Interviewer: The target is a Ref family recombination enhancement nuclease from Vibrio: MKGRTPTAEEKRIMDAIGRLPCIACWLHGRENPVISLHHVFGRVGERAHAYVLPLCCYHHDTLLEADKRAQYPDMIPIHAKGKYGGKAQWKIHNGTETELLFKVYKLSGLPLELLENIYPQHSEH

The starting minibinder is: NRERDRIIREVAGDPEAARRAMDALERAYEEAIERGSPDPDKQFRDFMQFLKRLRKELEKAERAAQ

Predicted complex (target, then binder):
């Protein structure tokens, strides 16, 4: 996927959120500091790099070993791997990406105003 | 929306009231997401839209005080 270079503001946001542990593990009472940033709306759009979640590999894009999946039903990749994972299954266990954006902004001390235009094509007039 | 418009009128020109309303709205949203929602994306959009209205009222009131 082709992305654009983050702005200075977006870099500051990514740095702040990147200091958090995996937000999905945290919701389930586990602490995992080894994360990457998941771009909720991809890397191309306006403010795309502001809408990021810190996720461990098993919540982001890596299959958990099959023999461990029953113990950790939330540890499924948000990027589907065949029939396993994907946003629909993911949100059943972990909540919606926008609810998690609110949480990571609060935990990072970032102003919530940065989320105001997250759905510009759905603005009410 | 009539209730939202009423709240906006009540905080107009009063930065402390606008800040209190914003804090109360944030706490209400935190409680609401823990309870769950049949339409979480709509709940988030409604929350953010109203928070933005309150923030604009706060900024307007603060500019008038300078």
């Amino acid at each position: 996927m082709k992305g654009r270079t983050p702005t200075a503001e977006e870099k500051r946001i990514m740095d702040a959120i990147g200091r958090l542990p995996c937000i999905a593990c945290w919701l389930h009472g586990r602490e995992n500091p080894v994360i990457s940033l998941h771009h909720v709306f991809g890397r191309v759009g306006e403010r795309a790099h502001a809408y990021v979640l810190p996720l461990c590999c098993y919540h982001h894009d890596t299959l958990l070993e099959a023999d461990k999946r029953a113990q950790y039903p939330d540890m499924i990749p948000i990027h589907a791997k065949g029939k396993y994972g994907g946003k629909a299954q993911w949100k059943i266990h972990n909540g919606t990406e926008t609810e998690l954006l609110f949480k990571v902004y609060k935990l990072s001390g970032l102003p919530l105003e940065l989320l105001e235009n997250i759905y510009p094509q759905h603005s009410e007039h | 929306n009539r209730e939202r418009d009423r709240i906006i009128r009540e905080v107009a020109g009063d930065p402390e009231a606008a800040r209190r309303a914003m804090d109360a709205l944030e706490r209400a949203y935190e409680e609401a997401i823990e309870r769950g929602s049949p339409d979480p994306d709509k709940q988030f959009r409604d929350f953010m839209q109203f928070l933005k209205r309150l923030r604009k009222e706060l900024e307007k009131a603060e500019r008038a005080a300078q």

Designer: All structures and binding effects here are computed predictions, not measurements.

Interviewer: The first mutant changes the binder's second helix: Y to F at position 29 and I to R at position 33. Both original residues touch target F102, and I33 also meets E99. Briefly, the effect on binding?

Designer: Predicted binding is greatly impaired, with no reliable placement on the target. Charge beside F102 may be unfavorable, but either mutation could be responsible.

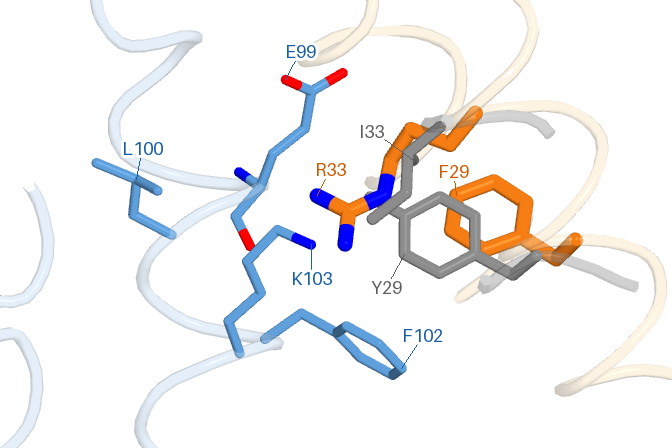
Binder positions 29 (Y to F) and 33 (I to R) on the template's pose near target E99 and F102, with old side chains gray, new ones orange and target residues blue. Here and below, any dashes link polar atoms that lie close in one sampled model; some don't hold up in repeat predictions, and the text doesn't count them.

Interviewer: From the same template, take E to W at position 30, F to W at position 44 and D to H at position 46. E30 touches target F102. In the third helix, F44 nestles against target T98, L115, I118 and Y119, while D46 has no steady partner. Does it attach better?

Designer: No, far less well in the prediction, and its position is uncertain. The tryptophans may be too bulky.

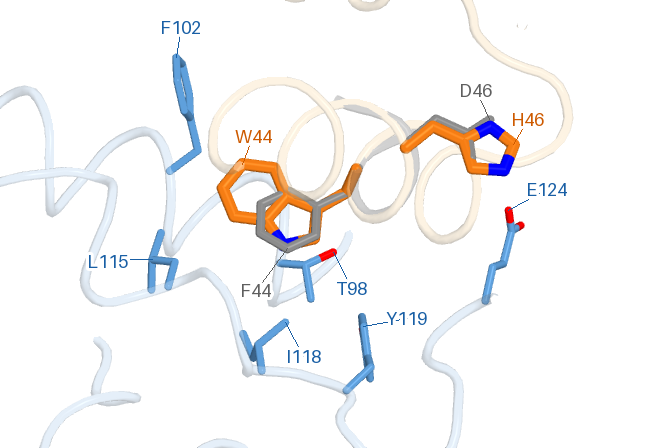
F to W at position 44 and D to H at position 46, overlaid on the template near target T98, L115, I118 and Y119.

Interviewer: Binder L51, in the third helix, rests against target L112. Claim: L to R at position 51 makes a better binder. Agree?

Designer: Agree, it is predicted to bind better and becomes the template. R51 still touches L112 and forms a salt bridge with target E113, which binder R55 gives up. Arginine likely suits this spot because its greasy stem ends in a positive charge.

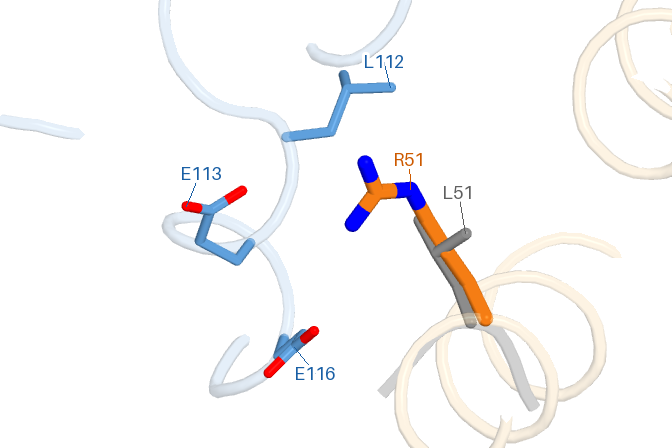
L to R at position 51, with target L112, E113 and E116.

Interviewer: Early in that helix, D41 hydrogen-bonds to target T98. Does D to S at position 41 strengthen binding?

Designer: No, predicted binding stays about the same, so the template stands. The hydrogen bond disappears while binder R51 gains a salt bridge to target E116, so the bond may be dispensable or its loss offset.

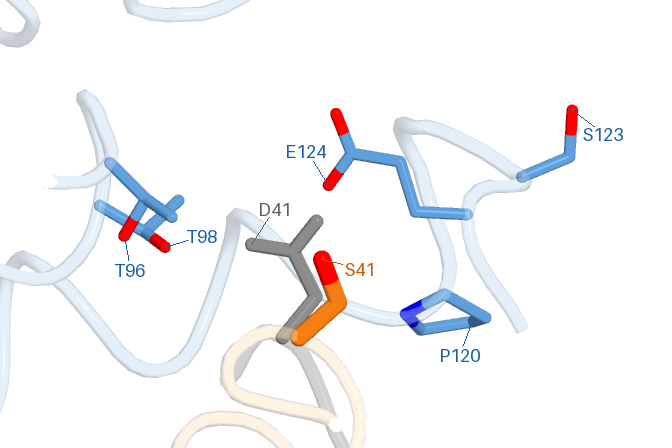
D to S at position 41, near target T96 and T98.

Interviewer: Next is Y to I at position 29, against target F102, with Q to R at position 49, which has no steady partner. Does that damage the interface?

Designer: No, predicted binding benefits, making this the template. I29 keeps the F102 contact, and binder F44 reaches F102 as F47 leaves it. R49 makes no lasting contact, and neither mutation can be credited alone.

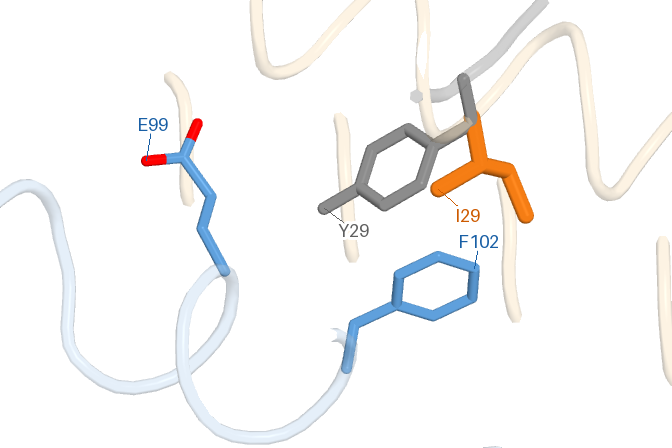
Y to I at position 29, beside target E99 and F102.

Interviewer: Binder I33 touches target E99 and F102, and M48 touches F102, L115 and E116. What of I to R at position 33 with M to H at position 48?

Designer: Computed binding suffers badly, with no trustworthy pose. Both put polar groups against F102, a plausible cost.

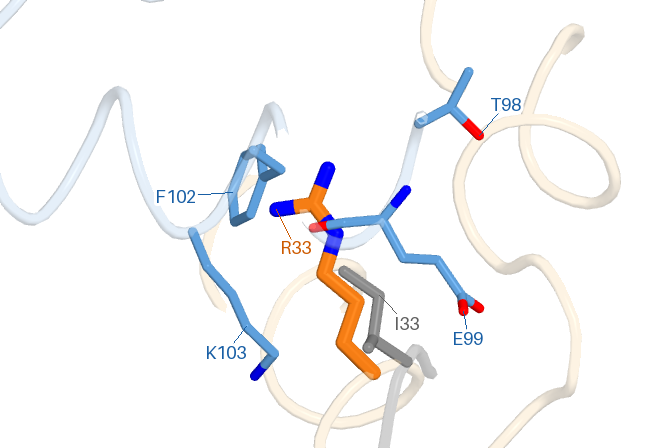
I to R at position 33, overlaid on the template near target E99, F102 and K103.

Interviewer: With only I to L at position 33, at that same site, does the binder attach better?

Designer: No, it is predicted to attach less well. L33 keeps both neighbors, though binder E30 loses a contact with target K106. Shape may matter, but the contacts explain little.

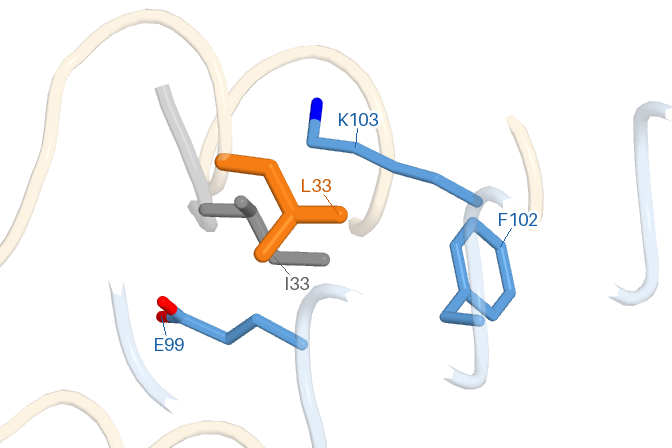
I to L at position 33, with target E99, F102 and K103.

Interviewer: Consider A to L at position 18, I to Y at position 29 and M to V at position 48. A18, in the second helix, has no steady partner, I29 touches target F102, and M48 touches F102, L115 and E116. I claim this beats the template.

Designer: Agreed, predicted binding improves, and all three carry forward. V48 meets target L115 and Y119, Y29 touches F102, and L18 stays off the interface. Binder F44 regains target I118, and F47 regains F102. The smaller valine may let them settle, though its effect isn't isolated.

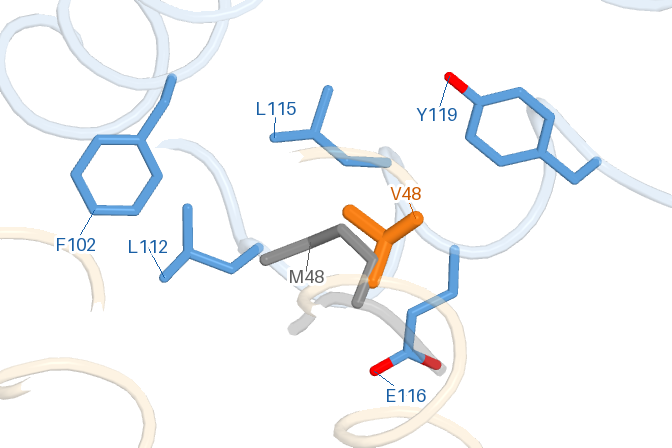
M to V at position 48, near target F102, L115, E116 and Y119.

Interviewer: Binder P40 touches target T96 and E99, R45 touches Y119, and R51 touches L112 while pairing with E113 and E116. Do P to G at position 40, R to K at position 45 and R to L at position 51 strengthen binding?

Designer: No, modelled binding weakens. K45 keeps Y119, but G40 and L51 only graze the target. The lost salt bridges probably contribute, given arginine's earlier advantage at 51.

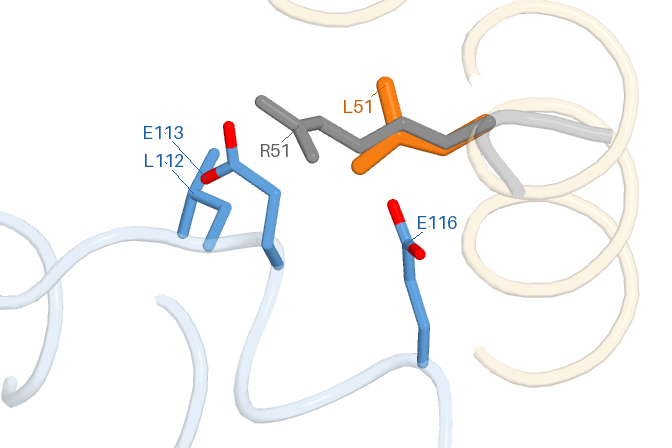
R to L at position 51, with target L112, E113 and E116.

Interviewer: Take F to M at position 44, R to Y at position 45 and K to R at position 52. F44 contacts target T98, L115, I118 and Y119, R45 contacts Y119, and K52 contacts E116. Is the interface damaged?

Designer: Yes, severely, by the prediction. Y45 spreads over target I118, Y119 and P120, and R52 keeps E116. M44 gains F102 but loses I118 and Y119, perhaps filling the site less well than a ring.

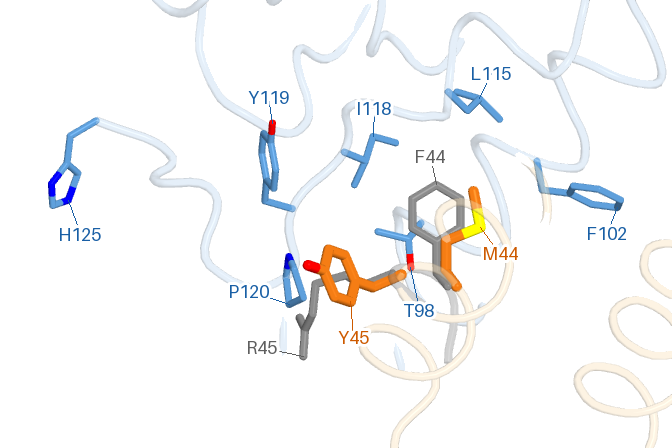
F to M at position 44 and R to Y at position 45, near target F102, L115, I118 and Y119.

Interviewer: Binder E34, in the second helix, pairs with target K103. R45 touches Y119, and R55 touches E113 and pairs with E116. How about E to H at position 34, R to Q at position 45 and R to F at position 55?

Designer: Predicted binding falls sharply, leaving the pose uncertain. Removing complementary charges from both helices is a likely cause.

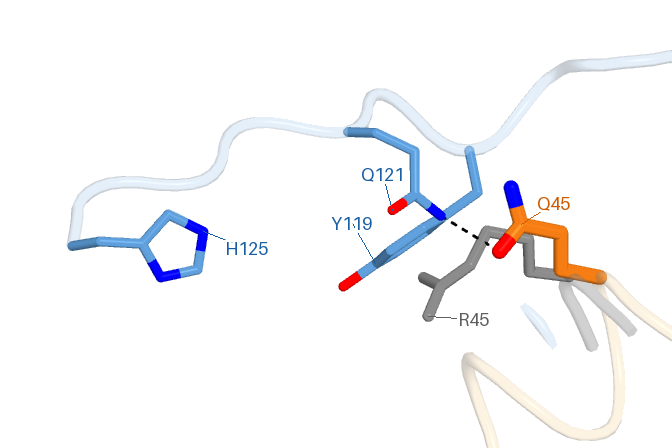
R to Q at position 45, near target Y119.

Interviewer: Now F to W at position 44, amid target T98, L115, I118 and Y119, with R to Q at position 51, beside L112, E113 and E116. Does it attach better?

Designer: No, predicted attachment is far poorer, without a dependable pose. Tryptophan may crowd the site, and glutamine cannot form salt bridges.

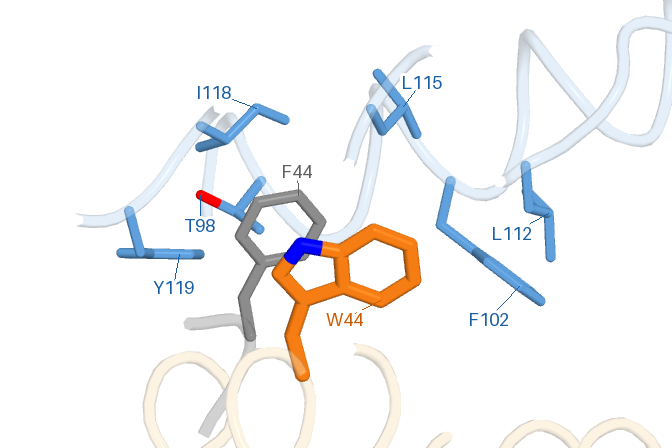
F to W at position 44, with target T98, L115, I118 and Y119.

Interviewer: E26, in the binder's second helix, pairs with target K106 and touches L112. Claim: E to F at position 26 binds better.

Designer: Disagree, it is predicted to be far worse and finds no convincing placement. A ring apparently cannot replace the charge pairing.

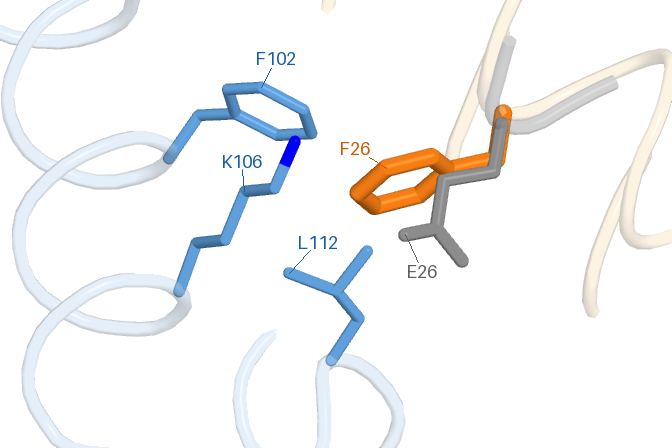
E to F at position 26, near target F102, K106 and L112.

Interviewer: Does E to R at position 26, facing that same lysine, strengthen binding?

Designer: No, computed binding is much weaker, again without a clear pose. Both substitutions remove the acid, suggesting the K106 salt bridge matters, and arginine may add repulsion.

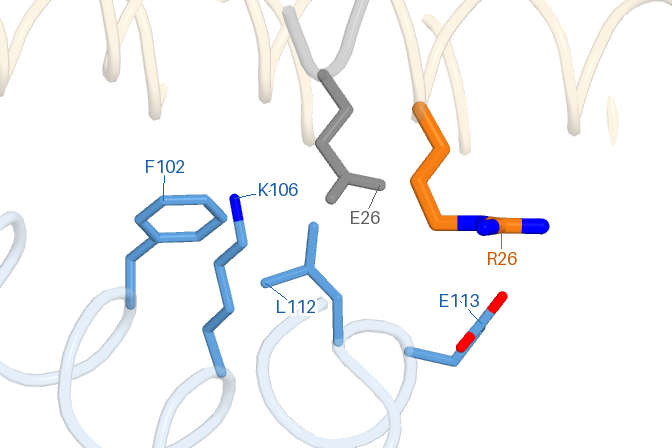
E to R at position 26, near target K106, L112 and E113.

Interviewer: Binder F44 covers the patch around target L115, and K52 touches E116. Do F to Q at position 44 and K to N at position 52 harm the interface?

Designer: Yes, predicted binding suffers greatly, and placement is unreliable. Polar glutamine probably suits that greasy patch poorly, though N52 may share the blame.

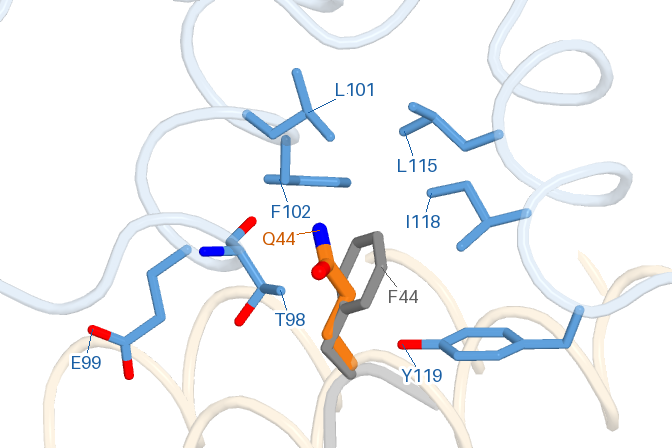
F to Q at position 44, overlaid on the template near target F102, L115, I118 and Y119.

Interviewer: Binder Y29 touches target F102, D41 bonds to T98, and V48 meets L115 and Y119. What follows from Y to M at position 29, D to Q at position 41 and V to K at position 48?

Designer: A large predicted loss, with no settled pose. Lysine's charge against L115 is one suspect.

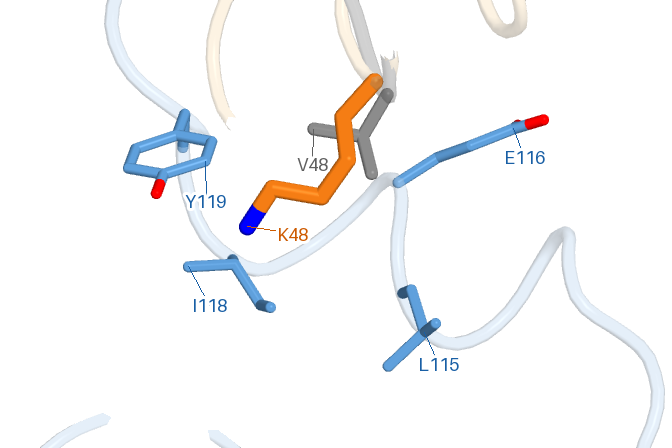
V to K at position 48, overlaid on the template near target L115 and Y119.

Interviewer: Binder R45 and V48 both touch target Y119, and V48 also touches L115. With R to N at position 45 and V to I at position 48, does it attach better?

Designer: No, less well in the prediction. N45 has no steady contact, I48 trades Y119 for E116, and binder E34 loses its salt bridge. Uncovering Y119 may be costly.

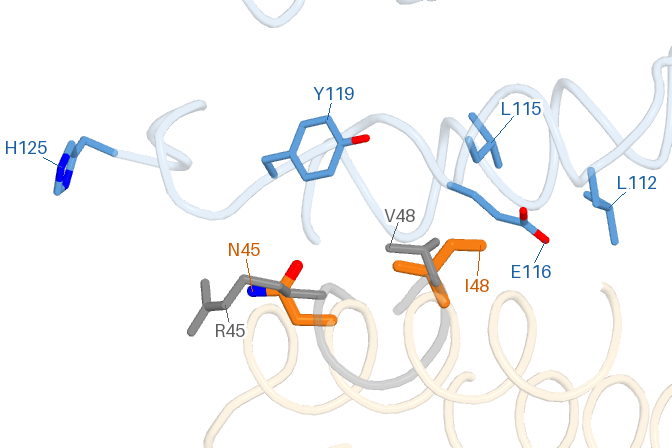
R to N at position 45 and V to I at position 48, near target L115, E116 and Y119.

Interviewer: Which design is best overall?

Designer: The standing template, with A to L at position 18, M to V at position 48, Q to R at position 49 and L to R at position 51. It has a confident modelled interface and is predicted to bind far better than the start: NRERDRIIREVAGDPEALRRAMDALERAYEEAIERGSPDPDKQFRDFVRFRKRLRKELEKAERAAQ

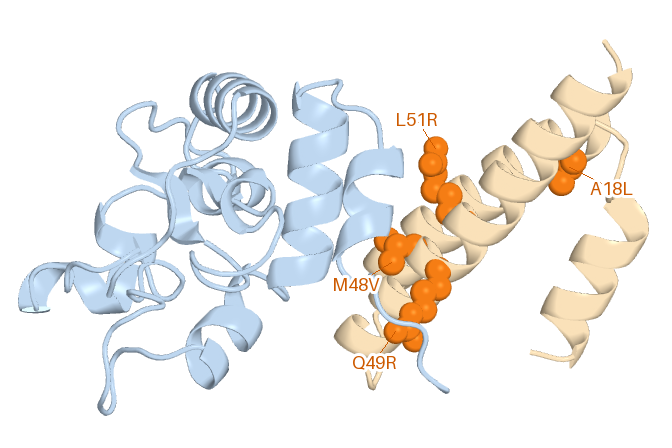
The final complex, with the target pale blue, the binder pale orange and side chains that differ from the start as orange spheres.

Interviewer: What does this target want from a binder?

Designer: The predictions favor a nonpolar center flanked by complementary charges. Binder Y29, I33 and F47 cover target F102, while F44 and compact V48 cover L115 and Y119, with R45 also against Y119. Acids at binder positions 26, 30 and 34 meet target K106 and K103, and arginines at 51 and 55 meet the acidic E113 and E116 region.

Single mutations most clearly support E26, I33 and R51, while position 41 tolerates serine. The predictions also argue against replacing F44 or putting polar groups at 33 or 48, though that evidence comes from combined mutations.